# Reading a Binder Interface on a NUDIX Hydrolase, One Change at a Time

A tyrosine on one of the target's strands gives this site its character: a broad aromatic side chain on which several nonpolar side chains of the starting binder converge. Around it lie a helix start with exposed backbone, a strand edge open to pairing, and a scatter of charged residues. The target is a NUDIX hydrolase from Chloroflexota, one of a family that typically cleaves nucleoside diphosphates linked to other groups. The binder is a small protein of 66 residues.

Every structure and every verdict on binding here was computed; none was measured in a laboratory.

Target sequence: MTAGIPVRFVVNTQCAVLRDGKFLVITRGAAVKHASGVLGFPGGKVDSGDEPDSVLESTVRREVLEETGISISEEIEYVRSTAFNLVDGTPVVDVLFLGNYKAGEPRIVDPGEVDGINWMTADEILAHERTPPWLVDQVGAVTRHLRRRNRP

Starting binder sequence: MAEEVDPLSDPNTKISRVPLLDGEGGTLIIRLTRNPDDDDDDEDTLYPVEYFREKDGRLERLPEIQ

The tyrosine is target Tyr78, touched at the start by the binder's Val18, Leu28 and Ile30. Each candidate below alters the parent sequence, meaning the best binder so far.

## 1. Positions 16, 28, 46 and 47

With respect to the target, is the candidate carrying serine 16 to isoleucine, leucine 28 to threonine, leucine 46 to tyrosine and tyrosine 47 to leucine predicted to improve on the parent sequence?

No, it is a large predicted step backward, and the parent stays. In the parent, Ser16 on the first strand hydrogen-bonds to the backbone of target Val55 and Leu56 and to Glu57. Leu28 packs on Tyr78, Leu46 covers Arg8, Phe9 and Val10, and Tyr47 pairs backbone to backbone with Phe9 while resting on Val11 and Val46. The model cannot place the variant with confidence, so its new contacts are unknown. Isoleucine cannot hydrogen-bond through its side chain, which may contribute, but the four changes cannot be separated.

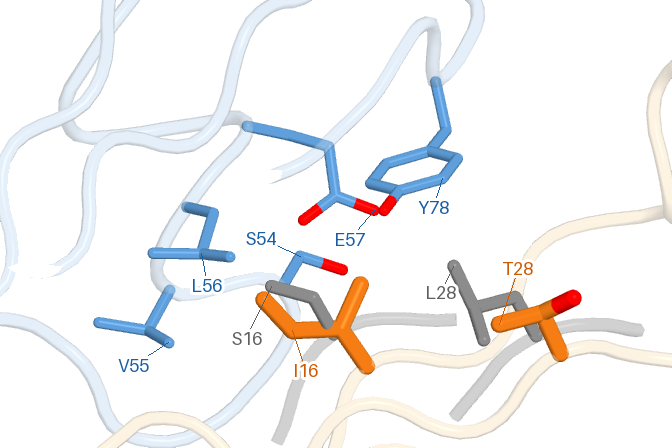
Serine 16 to isoleucine and leucine 28 to threonine, laid onto the earlier pose, with the old side chains gray, the new ones orange and target residues Ser54, Val55, Leu56, Glu57 and Tyr78 blue. Here and below, any dashes link polar atoms that lie close in one sampled model; a bond that most other predictions lack is treated as absent in the text.

## 2. Positions 28, 30, 45 and 46

Should I expect leucine 28 to threonine, isoleucine 30 to valine, threonine 45 to isoleucine and leucine 46 to proline to leave predicted binding intact, or change it?

Change it, much for the worse; the parent stays. Leu28 and Ile30 sit side by side on the second strand against target Tyr78, with Ile30 also reaching Leu56. In the loop before the third strand, Thr45 packs on Ser48 and Leu46 on Arg8, Phe9 and Val10. Again no reliable pose emerges. Threonine and valine offer less nonpolar surface than the residues they replace, a possible factor, though no single change can be blamed.

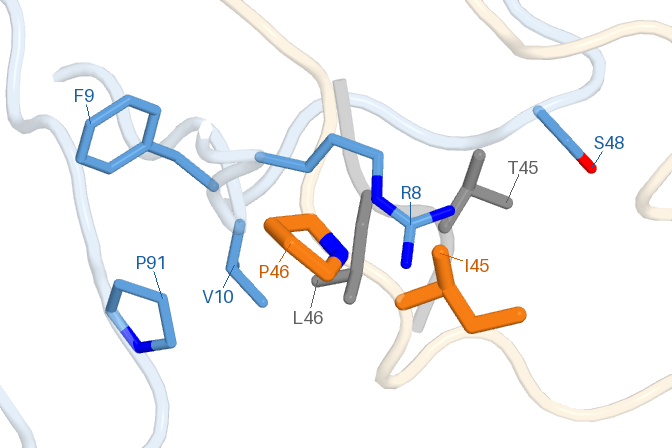
Leucine 46 to proline and threonine 45 to isoleucine, laid onto the earlier pose, near target residues Arg8, Phe9, Val10, Ser48 and Pro91.

## 3. Position 14

I'm tempted to drop lysine 14 to leucine from the panel. Would that mean missing a better predicted binder?

Yes, keep it; predicted binding improves, and Leu14 joins the parent. Lys14, on the first strand, hydrogen-bonds to the backbone of target Ser48 and Asp50 and packs on Ser48, Pro52 and Val55. Leucine gives up those hydrogen bonds but still packs on Pro52 and Val55. Elsewhere, Ser16 loses its bond to the Val55 backbone and Tyr47 its packing on Val46. The gain comes despite fewer contacts, perhaps because an uncharged, nonpolar side chain suits proline and valine better.

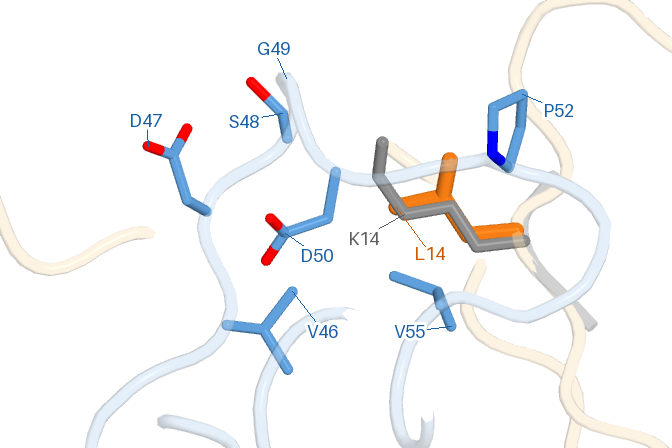
Lysine 14 to leucine near target residues Val46, Asp47, Ser48, Gly49, Asp50, Pro52 and Val55.

## 4. Position 16, to tryptophan

Does serine 16 to tryptophan improve, impair or maintain predicted binding?

It likely impairs it, and by a wide margin, so serine stays. Ser16 hydrogen-bonds to the backbone of target Leu56 and to Glu57, and packs on Leu56. The variant has no trustworthy pose, so what tryptophan would touch is unknown. Tryptophan is far larger than serine, and the likeliest reading is that this spot lacks room for it.

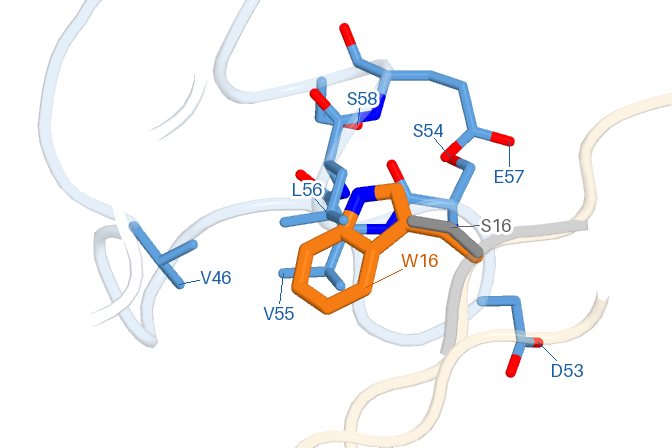
Serine 16 to tryptophan, laid onto the earlier pose, near target residues Val46, Asp53, Ser54, Val55, Leu56, Glu57 and Ser58.

## 5. Position 16, to phenylalanine

Is the serine 16 to phenylalanine candidate predicted to be an improvement on the parent sequence?

No, it is another large predicted step backward, and serine stays. The contacts at stake are the same: the hydrogen bonds to Glu57 and the Leu56 backbone, and the packing on Leu56. Phenylalanine, smaller than tryptophan but still bulky, has no side-chain hydrogen bond to offer in their place. That loss probably matters, though the model gives no dependable pose to confirm it.

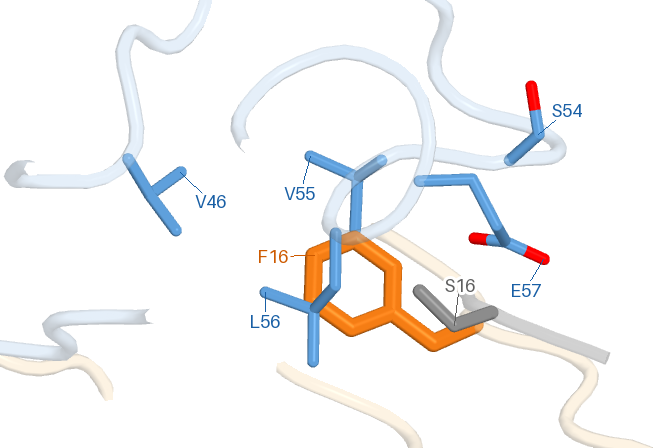
Serine 16 to phenylalanine, laid onto the earlier pose, near target residues Val46, Ser54, Val55, Leu56 and Glu57.

## 6. Position 65

Should I expect isoleucine 65 to proline to leave predicted binding intact, or change it?

Change it, for the better; Pro65 is carried forward. Ile65, near the binder's tail, packs on target Ser81 and Ala83. Proline packs on Ser81, Thr82 and Val93, and the neighboring Gln66 gains a backbone-to-backbone hydrogen bond with Ala83. Proline is more rigid than isoleucine, so it may help hold the tail where Gln66 can pair.

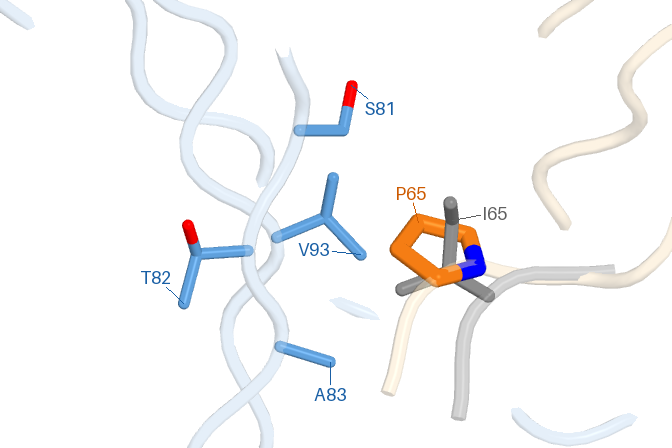
Isoleucine 65 to proline near target residues Ser81, Thr82, Ala83 and Val93.

## 7. Positions 21, 43, 47 and 49

I'm tempted to drop the candidate with leucine 21 to tyrosine, glutamate 43 to methionine, tyrosine 47 to arginine and valine 49 to isoleucine. Would that lose a better predicted binder?

No, drop it; predicted binding declines sharply, and the parent stays. Leu21 packs on target Glu77 and bonds through its backbone to Arg148, while Glu43 only grazes Lys45. On the third strand, Tyr47 pairs with Phe9 and packs on Val11 and Val46, and Val49 packs on Phe9. The variant's pose is unreliable. Arginine's charge looks ill matched to the two valines, but it arrives with three other changes.

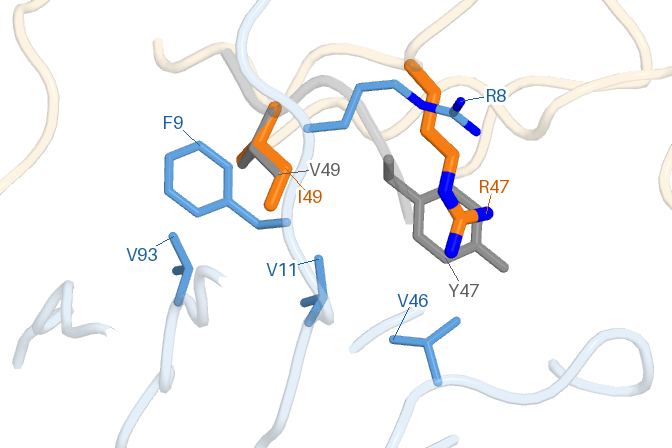
Tyrosine 47 to arginine and valine 49 to isoleucine, laid onto the earlier pose, near target residues Arg8, Phe9, Val11, Val46 and Val93.

## 8. Position 14, to asparagine

Does leucine 14 to asparagine improve, impair or maintain predicted binding?

It likely impairs it, heavily, so leucine stays. Both side chains touch target Pro52 and Val55, so the list of neighbors does not explain the drop. The quality of the match may: asparagine is polar where both neighbors are nonpolar. The binder's Leu21 also loses its backbone hydrogen bond to Arg148.

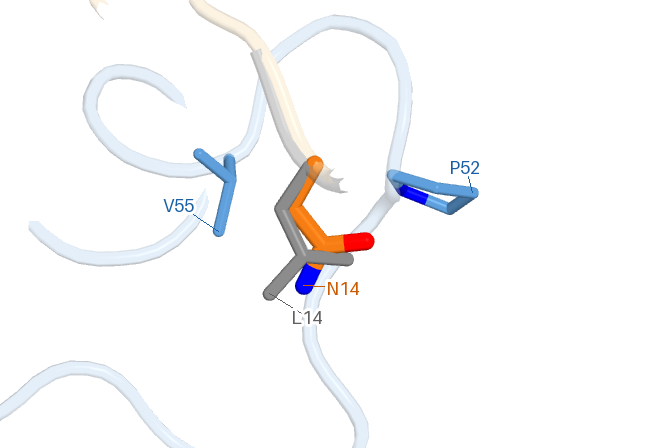
Leucine 14 to asparagine near target residues Pro52 and Val55.

## 9. Positions 14, 44, 65 and 66

Is the candidate with leucine 14 to phenylalanine, aspartate 44 to arginine, proline 65 to glycine and glutamine 66 to asparagine predicted to beat the parent sequence?

No, it is a large predicted step backward, and the parent stays. Phe14 keeps Pro52 and Val55 as neighbors. Arg44 trades a salt bridge with target Lys45 for one with Asp88, and adds a hydrogen bond and packing at Thr90. At the tail, Gly65 loses the packing on Ser81, Thr82 and Val93, and Asn66 merely grazes Ala83, where Gln66 had paired with its backbone. Leu21 again loses its bond to Arg148. Glycine has no side chain to pack, so the tail is a plausible weak point, but the blame stays shared.

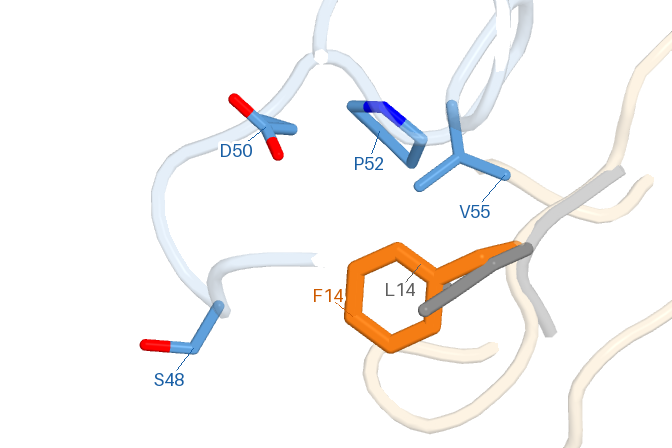
Leucine 14 to phenylalanine near target residues Ser48, Asp50, Pro52 and Val55.

## 10. Position 38

Should I expect aspartate 38 to asparagine to leave predicted binding intact, or change it?

Leave it about intact; the parent keeps its aspartate. Asp38, in a loop, forms a salt bridge with target Arg8. Uncharged asparagine cannot, and it settles on no target residue. Glu64 gains packing on Val7, while Leu21 loses its bond to Arg148. The salt bridge therefore seems to contribute little overall.

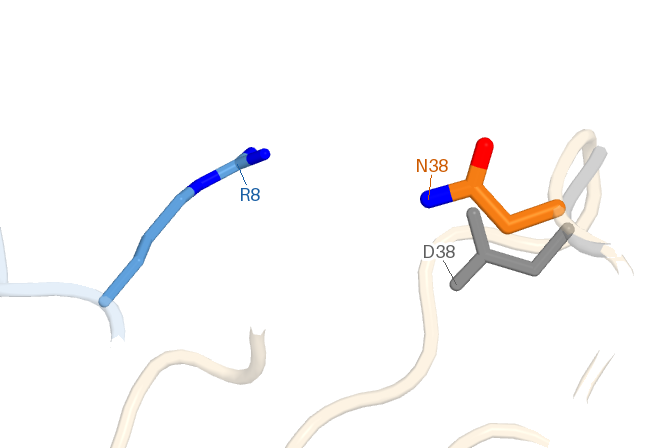
Aspartate 38 to asparagine near target residue Arg8.

## 11. Positions 13, 14, 22 and 47

I'm tempted to drop the candidate with threonine 13 to isoleucine, leucine 14 to methionine, aspartate 22 to tyrosine and tyrosine 47 to lysine. Would a better predicted binder be lost?

No, drop it; predicted binding falls a long way, and the parent stays. Thr13 and Asp22 lie at the margins, just reaching target Pro52 and Arg148. Leu14 packs on Pro52 and Val55, and Tyr47 pairs with Phe9 and covers Val11 and Val46. With no confident placement, the new contacts are unknown. Lysine would bring a charge toward those valines, a likely but unproven part of the problem.

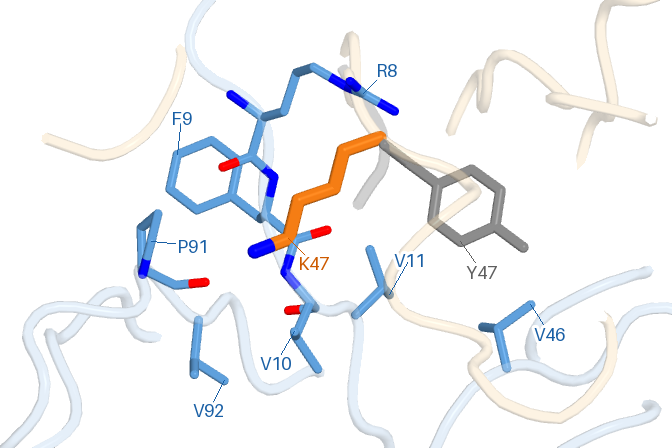
Tyrosine 47 to lysine, laid onto the earlier pose, near target residues Arg8, Phe9, Val10, Val11, Val46, Pro91 and Val92.

## 12. Position 18

Does valine 18 to leucine improve, impair or maintain predicted binding?

It likely improves it, and Leu18 is carried forward. Val18, on the first strand, packs on target Tyr78 alone. Leucine packs on Tyr78, Glu57 and Phe97, and Ser16 regains its hydrogen bond to the Val55 backbone. In exchange, Ile30 loses its packing on Tyr78 and Leu21 its bond to Arg148. The larger nonpolar side chain probably pays by covering more of the aromatic surface.

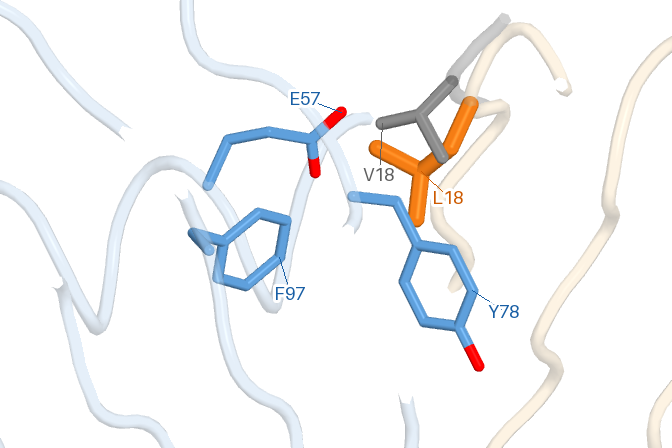
Valine 18 to leucine near target residues Glu57, Tyr78 and Phe97.

## 13. Position 47, to phenylalanine

Is the tyrosine 47 to phenylalanine candidate predicted to be an improvement on the parent sequence?

No, the two are roughly equal, and tyrosine stays. Phe47 keeps the backbone pairing with target Phe9 and the packing on Val11 and Val46. Around it, Arg34 gains a hydrogen bond to the Ser48 backbone and Thr45 packs on Ser48, but Asp40 sits near the like-charged Asp47 and Ile15 loses Asp53. Phenylalanine lacks only tyrosine's hydroxyl, which therefore appears to matter little.

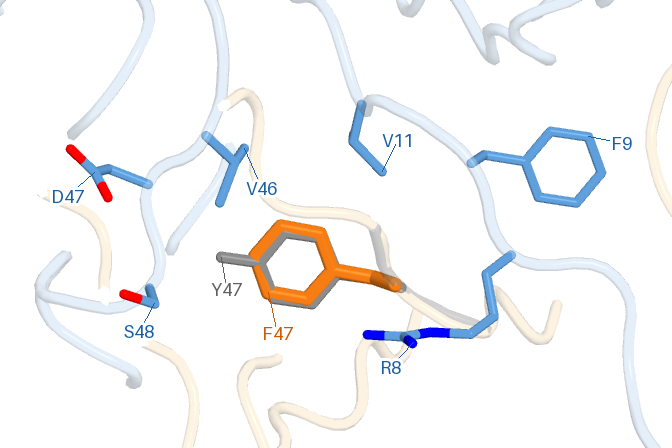
Tyrosine 47 to phenylalanine near target residues Arg8, Phe9, Val11, Val46, Asp47 and Ser48.

## 14. Positions 17, 34, 35 and 49

Should I expect arginine 17 to lysine, arginine 34 to glutamine, asparagine 35 to glutamate and valine 49 to alanine to leave predicted binding intact, or change it?

Change it, much for the worse; the parent stays. Arg17, Arg34 and Asn35 have only marginal contact with target Glu57, Ser48 and Arg8 respectively, whereas Val49 packs on Phe9. The pose is lost, so the contacts cannot say which change does the harm. Alanine's smaller side chain would offer Phe9 less to pack against, which is one candidate cause.

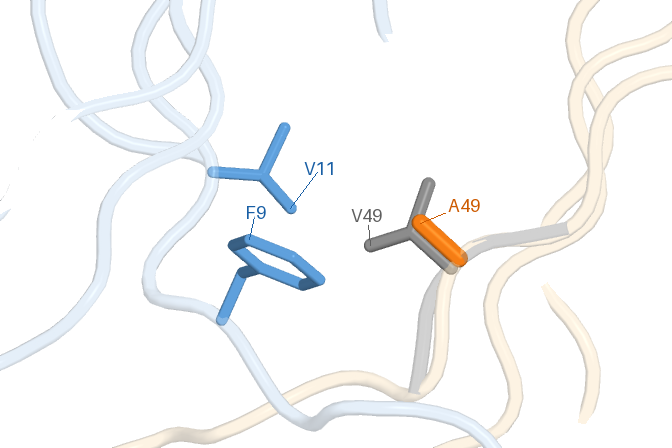
Valine 49 to alanine near target residues Phe9 and Val11.

## 15. Positions 9, 22, 40 and 44

I'm tempted to drop the candidate with serine 9 to proline, aspartate 22 to glycine, aspartate 40 to proline and aspartate 44 to asparagine. Would that mean missing a better predicted binder?

Yes, keep it; predicted binding improves, and all four changes are carried forward. Position 9 touches nothing on the target before or after, Gly22 still only brushes Arg148, and Pro40 just meets Ser48. Asn44 swaps a salt bridge with target Lys45 for a hydrogen bond and loses its packing on Val10. Elsewhere, Leu20 gains Tyr78, Leu21 gains Arg149 and Arg34 bonds to the Ser48 backbone, while Ile15 loses Asp53. The added leucine packing may help, but the credit cannot be divided.

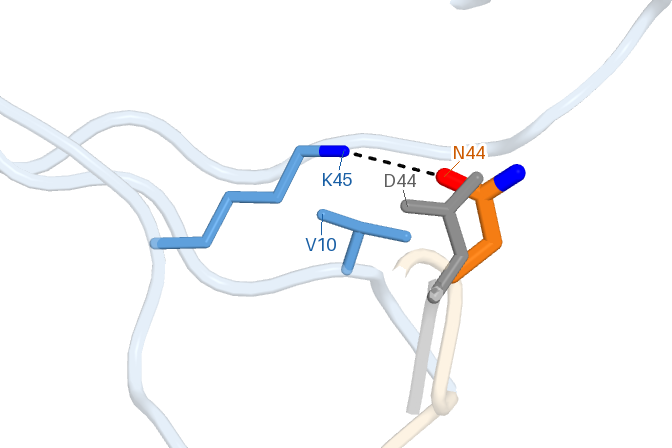
Aspartate 44 to asparagine near target residues Val10 and Lys45.

## 16. Positions 22, 43, 65 and 66

Does the candidate with glycine 22 to glutamine, glutamate 43 to lysine, proline 65 to threonine and glutamine 66 to histidine improve, impair or maintain predicted binding?

It likely impairs it, plainly, and the parent stays. Gln22 still just brushes target Arg148, and Lys43 keeps the backbone hydrogen bond to Lys45. Thr65 packs only on Ala83, losing Ser81, Thr82 and Val93, and His66 bonds through its backbone to Tyr78 instead of pairing with Ala83. Pro40 gains a backbone bond to Ser48, but Leu46 loses Pro91. Reduced packing at the tail is a reasonable suspect, as is the like charge of Lys43 and Lys45.

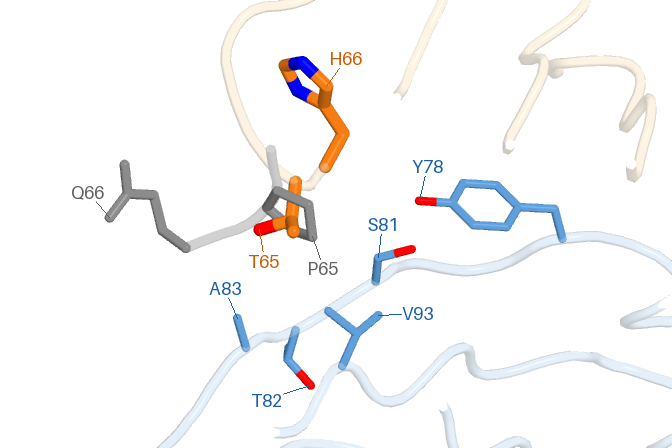
Proline 65 to threonine and glutamine 66 to histidine near target residues Tyr78, Ser81, Thr82, Ala83 and Val93.

## The best sequence and what this target wants

The best design overall is the candidate with proline 9, glycine 22, proline 40 and asparagine 44, built on leucine 14, leucine 18 and proline 65. It is predicted to bind far better than the starting binder.

Final binder sequence: MAEEVDPLPDPNTLISRLPLLGGEGGTLIIRLTRNPDDDPDDENTLYPVEYFREKDGRLERLPEPQ

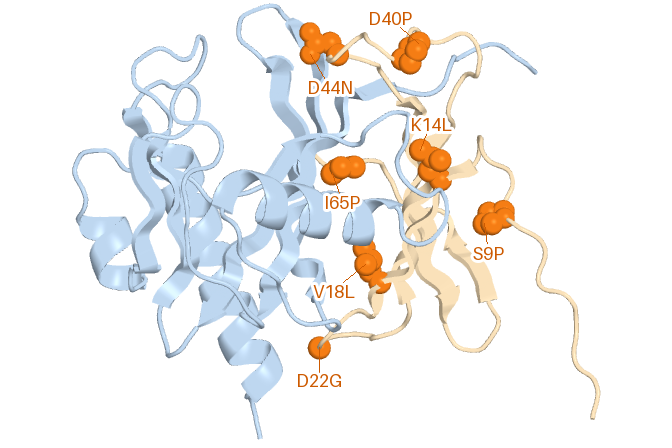
The whole final complex, with the target pale blue, the binder pale orange and the side chains that differ from the start shown as orange spheres.

The predictions favor a first strand that alternates in character. Position 14 wants a nonpolar side chain against target Pro52 and Val55: leucine beats both lysine and asparagine when changed alone, while phenylalanine and methionine appear only in failing groups. Position 16 wants small, hydrogen-bonding serine beside Leu56 and Glu57; tryptophan and phenylalanine each fail there alone. Position 18 favors leucine over valine, against Tyr78 and Phe97.

On the third strand, position 47 wants an aromatic ring over Val11 and Val46, with or without the hydroxyl. Leucine, arginine and lysine there all belong to failing groups, so the case against them is suggestive only. Leu28, Leu46 and Val49 also look worth keeping, on similarly shared evidence. At the tail, proline 65 beats isoleucine on its own, and the groups that replace it along with Gln66 do worse.

Charge deserves less faith than it invites. Losing the salt bridge to Arg8 costs almost nothing, and the one to Lys45 gives way to a hydrogen bond within an improving group. What to avoid, then, is bulk at position 16, polarity at position 14 and, more tentatively, charge at position 47.